# Editing a minibinder against a xylose isomerase domain TIM barrel

The starting design is a 66-residue minibinder with three helices and a short C-terminal tail. It sits against a xylose isomerase domain-containing TIM barrel protein from Eubacteriales.

Target sequence: MIYFSQLLETAQIEKLLKRYPVGLEVISFGIGEVLDDVEHSISYYQKEFASFKDNTPLAFHGPFLDLQPGSCDGKVRSLTKERFTASYKAAQAFGSKDMIFHTGYLPNVYIDKYWLENVAAFWKEFLEDKSKECMFYIENVLDTDWELLKEIVDRVNQPNLKACLDIGHVNAYSHKTVEEWIKVLGQRIGYVHLHNNDGTRDAHKGLEHGTLPIESILQQLKHYAPHAKWSLEIGDEKMLEESLQWLIKKY

Starting design: MDYRRLSDAELREIAERLLSRYKEQGLSATVAFARLMRFFRRRIGKLSVRHRAVLARVFIREYNPG

The predicted pose of the binder on its target:
């Protein structure tokens, strides 16, 4: 199943959802200010999305700004859980079964061992009272290596918690290749953020506009993670539509 | 200009211009978001659900780490 991120205006999104057999990754509940009044925000977006094609698949990107599931501070972890829970409530209100959250990793800020222990414990506790039909995908952002993400998935060890691999973040921030990330993570990958860049910054360009060898990467994803969902995280309408056409034609 | 009467498009345009400047200044996502929200709170007062929805989406689009 192919998705694209809610990075365009709603009218542009509606047009693409009518034209292509794809879903939407909703980002609107990714900020605490929206989650402060989650009930009215749900009502607002129920109205905003009312014109979308019936049964449009929706995935939800959870909140991230100043949140830290691996914090050494228990109150910070509790606040993080509160915000994640509010976004889960929003996802449930829209019937979404797919949620994406950042690892929260910050290079050179934490002792990796203790951060990892806290993150794994956080997710074990968070999942205890959530629907088993809802998938949770943990996404690399500033992560420079696949090791900690692999360990999160393995230590939590739940069928509904997997990785979201962002290939553009790997290209911009990792010293390992996207191919190595795919091979090592394997079936731990349940969701993929697709976009391109030139390796120097996180530019979110179309699939044909960067240094990543997209066709090879997609072939490796089909081999190592054949059940993973794909989401285009591209903010330019022309590049997004070109990338959708390319993907749908080939896959 | 009465900021309380701005359309969604006008809110977005002003927010995009501010965020572009904050990126040029090298501001972190946290600082940029705080400045963005302070700018509008000072001029509008209490932000409605609509204001917060529009501003949050523009912010994520411009600073989206993925």
């Amino acid at each position: 199943m192919i998705y694209f991120s809610q990075l365009l205006e709603t009218a542009q999104i509606e047009k693409l959802l009518k034209r292509y057999p794809v879903g939407l990754e909703v980002i609107s509940f990714g900020i605490g200010e929206v989650l402060d009044d989650v009930e009215h925000s749900i009502s607002y977006y129920q109205k905003e999305f009312a014109s979308f094609k019936d049964n449009t698949p929706l995935a939800f990107h959870g909140p991230f700004l100043d949140l830290q599931p691996g914090s050494c501070d228990g109150k910070v972890r509790s606040l993080t859980k509160e915000r994640f829970t509010a976004s889960y409530k929003a996802a449930q209100a829209f019937g979404s079964k797919d949620m994406i959250f950042h690892t929260g990793y910050l290079p050179n800020v934490y002792i990796d061992k203790y951060w990892l222990e806290n993150v794994a414990a956080f997710w074990k506790e968070f999942l205890e009272d959530k629907s088993k039909e809802c998938m949770f995908y943990i996404e690399n952002v500033l992560d420079t290596d696949w090791e900690l993400l692999k360990e999160i998935v393995d230590r939590v060890n739940q069928p509904n918690l997997k990785a979201c691999l962002d290939i553009g973040h790997v290209n911009a921030y990792s010293h390992k290749t996207v191919e190595e990330w795919i091979k090592v993570l394997g079936q731990r990958i349940g969701y993929v953020h697709l976009h391109n860049n030139d390796g120097t910054r996180d530019a979110h360009k179309g699939l044909e506009h960067g240094t990543l060898p997209i066709e090879s990467i997609l072939q490796q994803l089909k081999h190592y993670a054949p059940h993973a969902k794909w989401s285009l995280e591209i903010g330019d309408e022309k590049m997004l539509e070109e990338s959708l056409q390319w993907l749908i034609k080939k896959y | 200009m009465d900021y309380r009467r701005l359309s969604d498009a006008e809110l977005r345009e002003i927010a995009e211009r501010l965020l572009s400047r904050y990126k040029e200044q090298g501001l972190s996502a946290t600082v940029a978001f705080a400045r963005l929200m302070r700018f509008f709170r000072r001029r509008i007062g209490k932000l409605s659900v609509r204001h917060r929805a529009v501003l949050a989406r523009v912010f994520i689009r411009e600073y989206n780490p993925g």

Helix 3 supplies most of the interface: V49, R50 and A53 lie against target Y44, while A56, F59 and I60 surround target I31. Helix 2 meets target E33, L65 and D66. Binder R12 and R61 pair with target E9, and the tail reaches target H61, F64 and H102.

All structures and binding outcomes here are computed, not measured. Each mutant is built on and compared with the baseline, the best design so far.

## R12E, F59L and G66P

With R12E, F59L and G66P, the design is predicted to bind worse. In helix 1, a salt bridge to target E9 becomes a meeting of negative charges. L59 only grazes target I31 and L65, and P66 gives up backbone hydrogen bonds to target H61 and H102. Any of these could contribute.

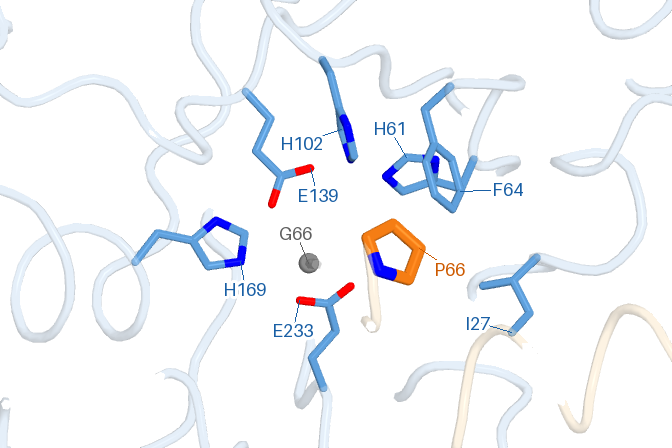
G66P near target H61, F64 and H102, with the old side chain gray, the new one orange and target residues blue. The close-ups each come from a single predicted structure, whose polar contacts are dashed; the text goes by what most predictions agree on, which may be fewer bonds.

## R41K, A53I and P65N

Combining R41K, A53I and P65N is expected to reduce affinity. K41 keeps the salt bridge to target E33, and I53 adds packing against target V34 and S41. However, N65 loses proline's contacts with target F64 and H102, and binder R57 parts from target Y45 and E48, perhaps outweighing those gains.

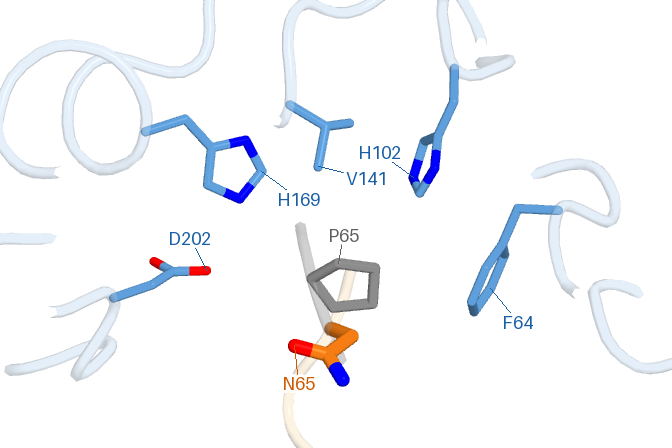
P65N beside target F64 and H102.

## G66Y

G66Y alone ranks about level with the baseline. Tyrosine packs against target I27, H61 and F64, and hydrogen bonds to target I27 and H169 replace those to H61 and H102. Gains and losses may cancel.

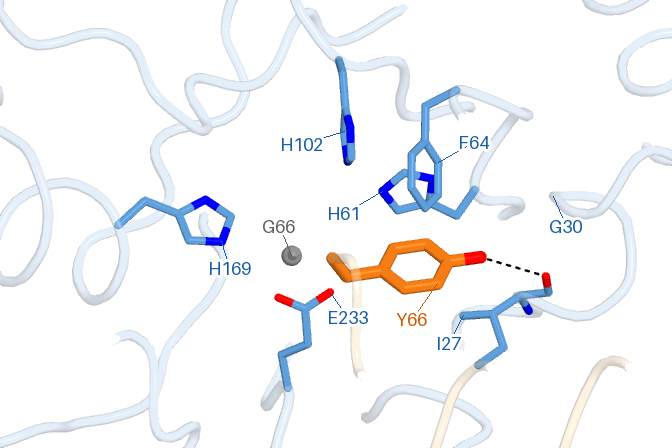
G66Y among target I27, H61, F64 and H169.

## F33I and F59L

The F33I, F59L mutant ranks far lower and cannot be reliably placed on the target. In the baseline, both phenylalanines cover target I31 and L65, so shrinking them together may leave too little hydrophobic contact.

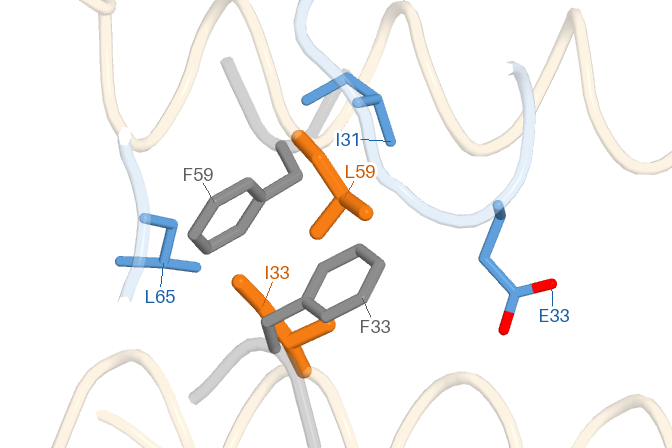
F33I and F59L with target I31, E33 and L65.

## T30S and A34G

T30S with A34G is predicted to bind better, and both helix 2 edits enter the baseline. Serine lacks threonine's methyl group but keeps the hydrogen bond to target D66. Position 34 makes no lasting target contact either way, so the contacts leave the gain unexplained.

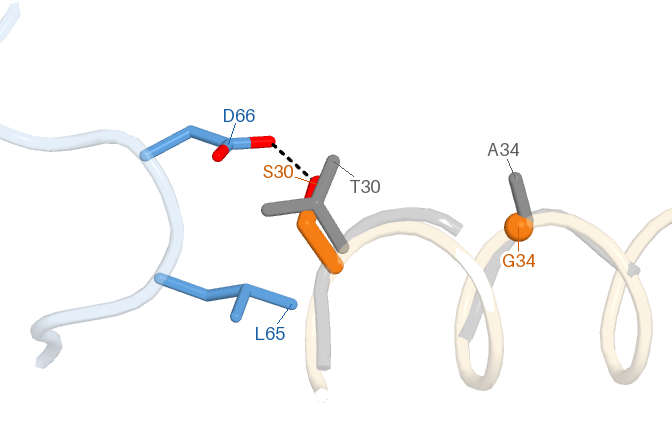
T30S and A34G with target L65 and D66.

## S30T and V54I

Pairing S30T with V54I gives a mutant that ranks lower. This time threonine misses the hydrogen bond to target D66, and binder R52 loses its bond to the backbone of target E33. Position 54 only brushes target Y44 with either residue, making the lost bonds the likelier cause.

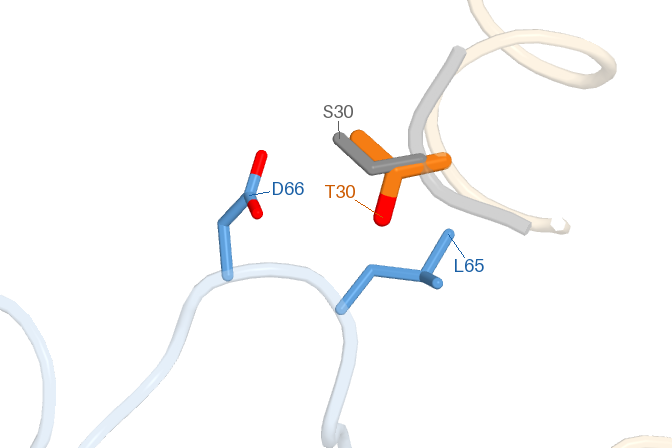
S30T beside target L65 and D66.

## S30N and F33V

S30N and F33V leave predicted binding essentially unchanged, so neither is kept. Asparagine hydrogen-bonds to target D66 and packs against it, while valine gives up the ring's contacts with target I31 and E33. An aromatic ring at 33 appears dispensable here, with binder F59 still present.

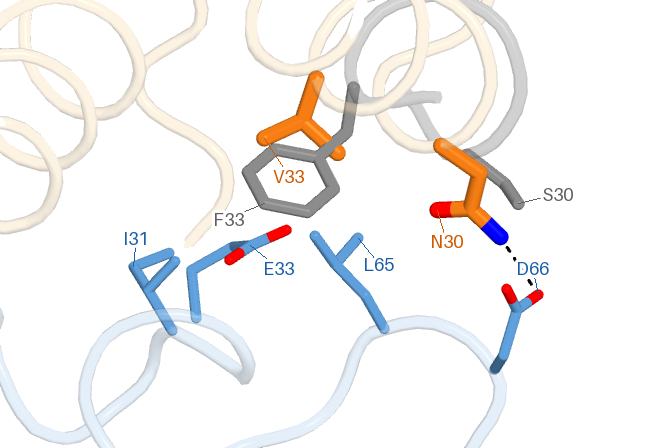
S30N and F33V with target I31, E33, L65 and D66.

## A56W and F59D

Together, A56W and F59D are expected to reduce affinity sharply, and no dependable bound arrangement emerges. Both original residues touch target I31. Tryptophan may be too large for alanine's space, and aspartate would bring a charge onto a hydrophobic patch.

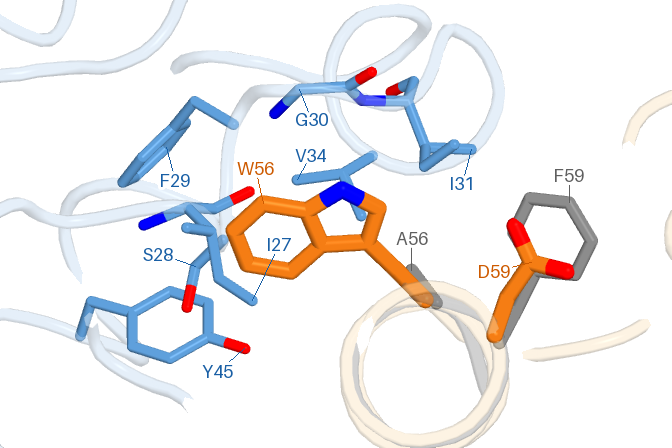
A56W and F59D laid onto the baseline's pose, near target I27, I31 and V34.

## I60F and P65Y

The mutant carrying I60F and P65Y is predicted to bind much worse. F60 extends to target L7, H61 and F64, but Y65 loses a backbone hydrogen bond to target H102. Binder R57 also switches from target Y45 and E48 to E9. The two rings may disturb the fit despite the added packing.

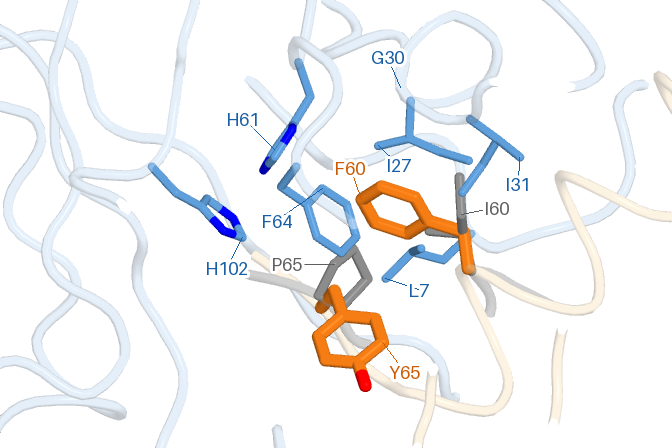
I60F and P65Y among target I27, I31, F64 and H102.

## G66I

On its own, G66I is expected to enhance affinity, and it joins the baseline. The last residue trades backbone hydrogen bonds to target H61 and H102 for packing against target H61, F64 and E233. Since tyrosine brings no net gain here, a compact aliphatic shape seems to matter more than bulk.

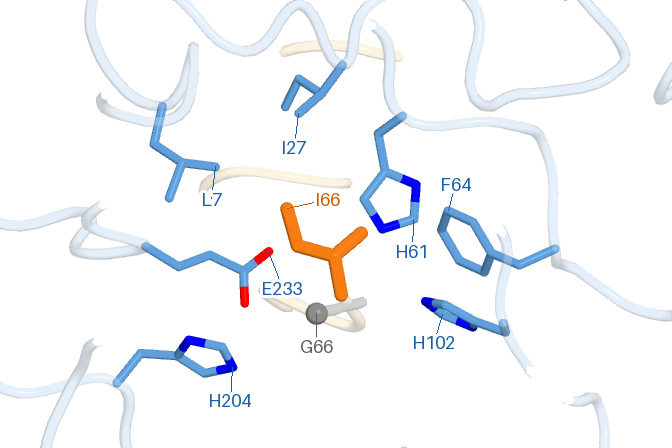
G66I against target H61, F64 and E233.

## R12E and R52V

After R12E and R52V, the design ranks lower. E12 again faces the like charge of target E9. V52 touches target E33 and V34, but its side chain cannot donate arginine's hydrogen bond to the E33 backbone. Binder R57 loses its bond to target L8 too, so weakened polar anchoring is a plausible cause.

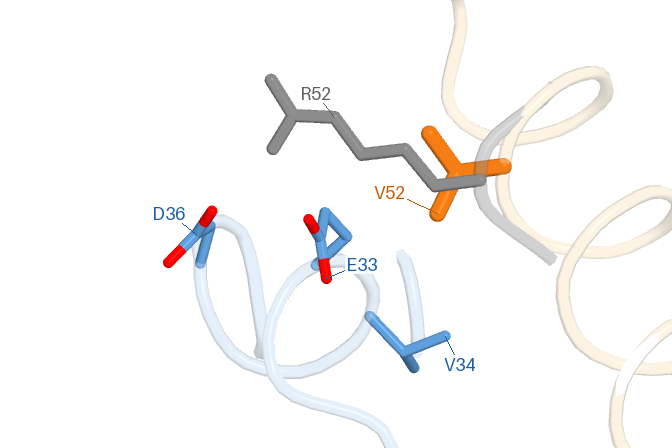
R52V near target E33, V34 and D36.

## R12K and I60V

R12K plus I60V makes little difference to predicted affinity, and the baseline stands. Lysine preserves the salt bridge to target E9, and valine still meets target I27 and I31. Each seems to retain the chemistry its site needs.

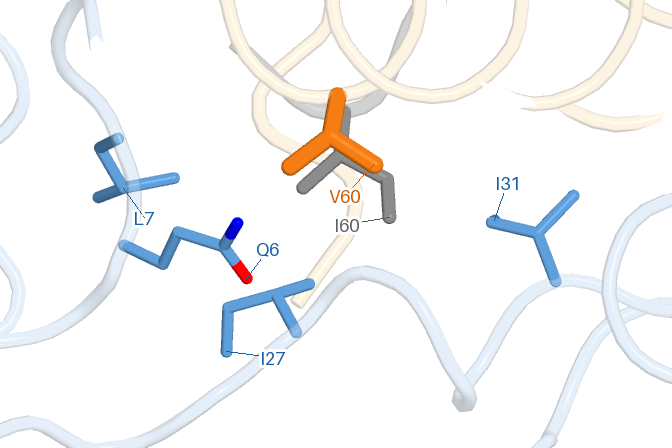
I60V beside target I27 and I31.

## A56Y, P65F and I66K

A56Y, P65F and I66K yield a mutant predicted to bind worse. Y56 spreads across target I27, S28, G30 and I31, F65 adds target L65, and K66 forms salt bridges with target E25 and E233. Yet binder F33 leaves target L65 and binder F59 leaves target I31, suggesting that the new bulk displaces useful packing.

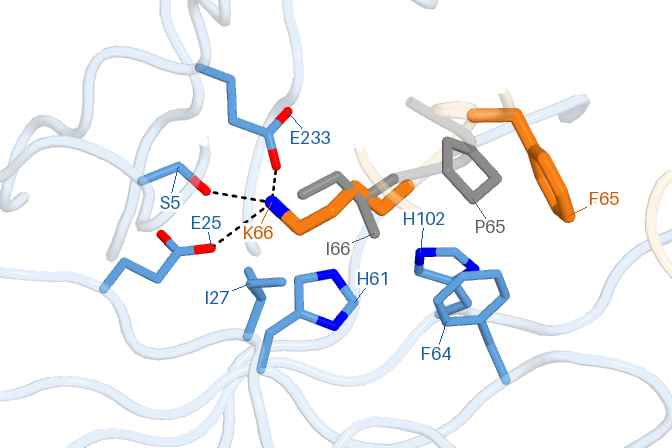
I66K and P65F with target E25, F64 and E233.

## A9P, F33L and I60L

With A9P, F33L and I60L, the mutant ranks higher and becomes the baseline. P9 has no stable target contact, L33 retains only target I31, and L60 keeps target I27 and I31. Binder R57 gains a hydrogen bond to the backbone of target Q6, and binder I66 reaches target I27. The fit may be subtly better, though no single edit can take the credit.

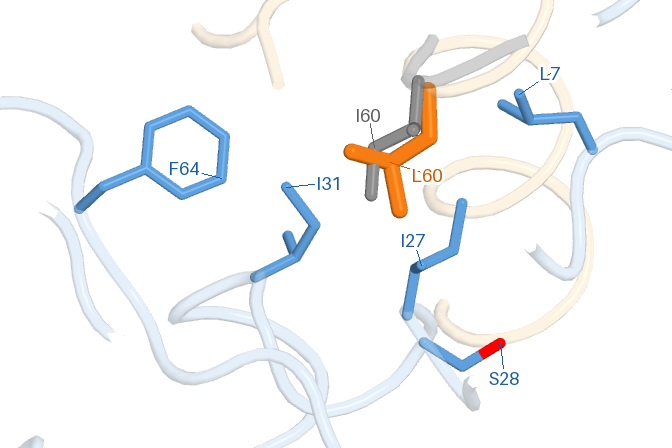
I60L near target I27, I31 and F64.

## L60Y

The single edit L60Y is expected to reduce affinity. Tyrosine keeps target I27 and I31, adds target F64 and hydrogen-bonds to the I27 backbone. These contacts do not explain the loss, but the rigid, larger ring may suit the site poorly.

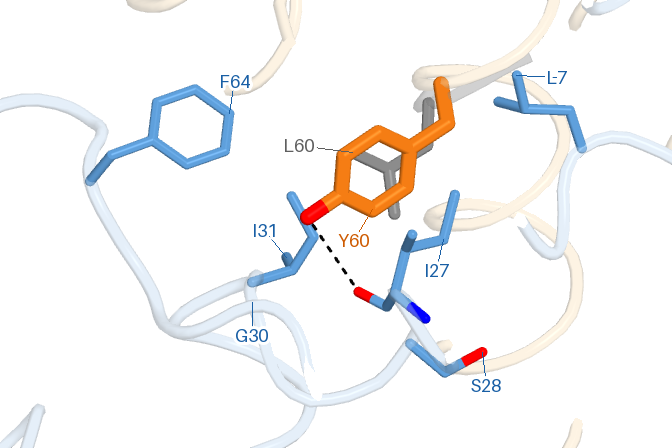
L60Y among target I27, I31 and F64.

## S30T, R35K and L60F

The combination of S30T, R35K and L60F ranks lower. T30 loses the hydrogen bond to target D66, while position 35 stays out of steady contact. F60 adds target G30 and F64, but binder R57 loses its bond to target Q6 and binder I66 leaves target I27. Positions 30 and 60 are both plausible causes.

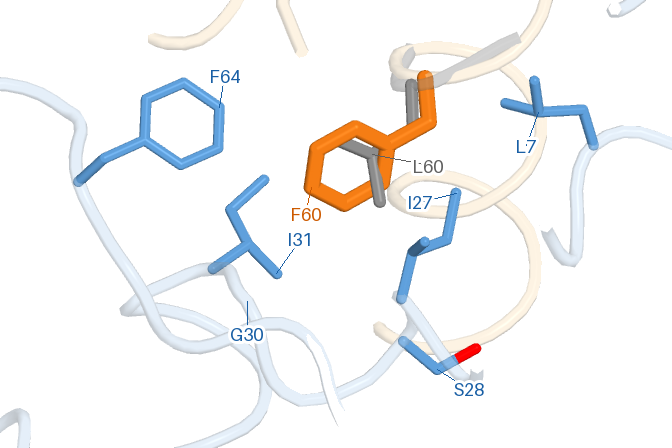
L60F with target I27, G30, I31 and F64.

## P65V

P65V is predicted to bind about as well as the baseline and is not carried forward. Valine rests on target F64 as proline does, suggesting that a small nonpolar side chain is enough.

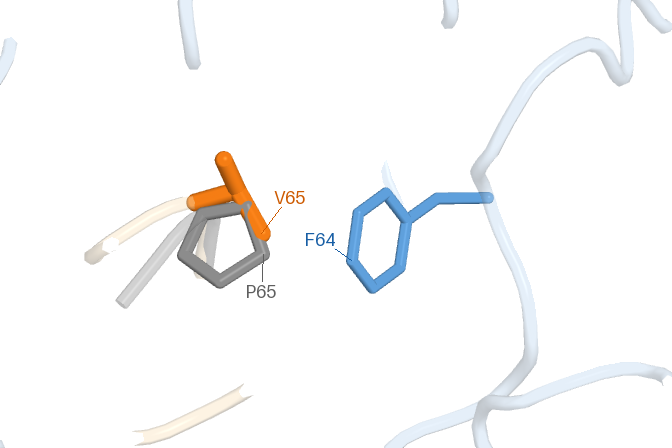
P65V against target F64.

## S30K and R61N

S30K and R61N together rank far lower. K30 replaces the hydrogen bond to target D66 with a salt bridge, while N61 keeps target L7 but loses the salt bridge to target E9. The missing charge pair, lysine's length or both may be responsible.

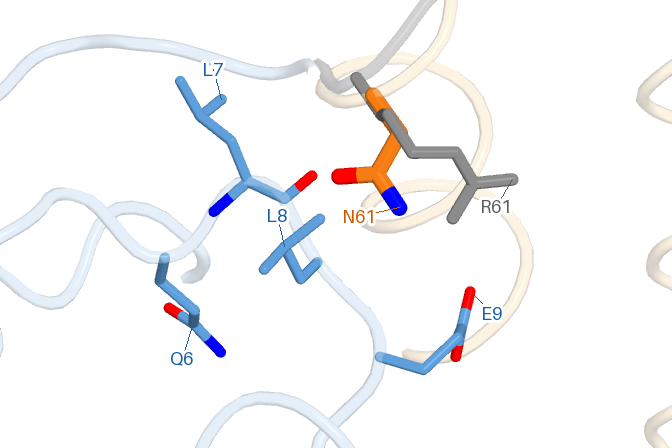
R61N beside target L7 and E9.

## The resulting design

The best design carries A9P, T30S, F33L, A34G, I60L and G66I. It is predicted to bind far better than the start, with a confidently modelled interface.

Final sequence: MDYRRLSDPELREIAERLLSRYKEQGLSASVALGRLMRFFRRRIGKLSVRHRAVLARVFLREYNPI

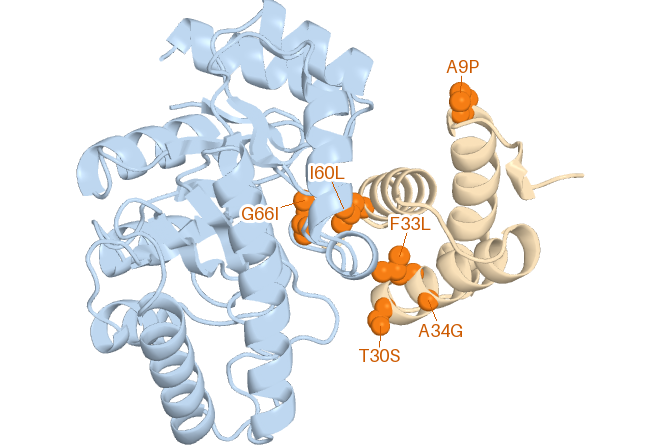
The final complex, with the target pale blue, the binder pale orange and side chains that differ from the start as orange spheres.

## What this target wants from a binder

The predictions favor a hydrophobic center over target I27, I31 and L65, made of binder L33, A56, F59 and L60. Position 60 does best with an aliphatic side chain. In the tail, proline or valine at 65 suits target F64, and isoleucine at 66 gives the only gain traced to a single edit.

Around this center, the predictions favor positive charges at 12 and 61 facing target E9, and a small hydrogen-bonding residue such as serine at 30 facing target D66. Binder R41 and R52 remain at target E33, A53 at target Y44 and Y45, and R57 at the backbone of target Q6 and L8.

They disfavor aromatic rings at 60, bulk at 56, replacing F59, a negative charge at 12, and threonine or lysine at 30. Apart from tyrosine at 60, these cautions rest on combined edits and remain inferences.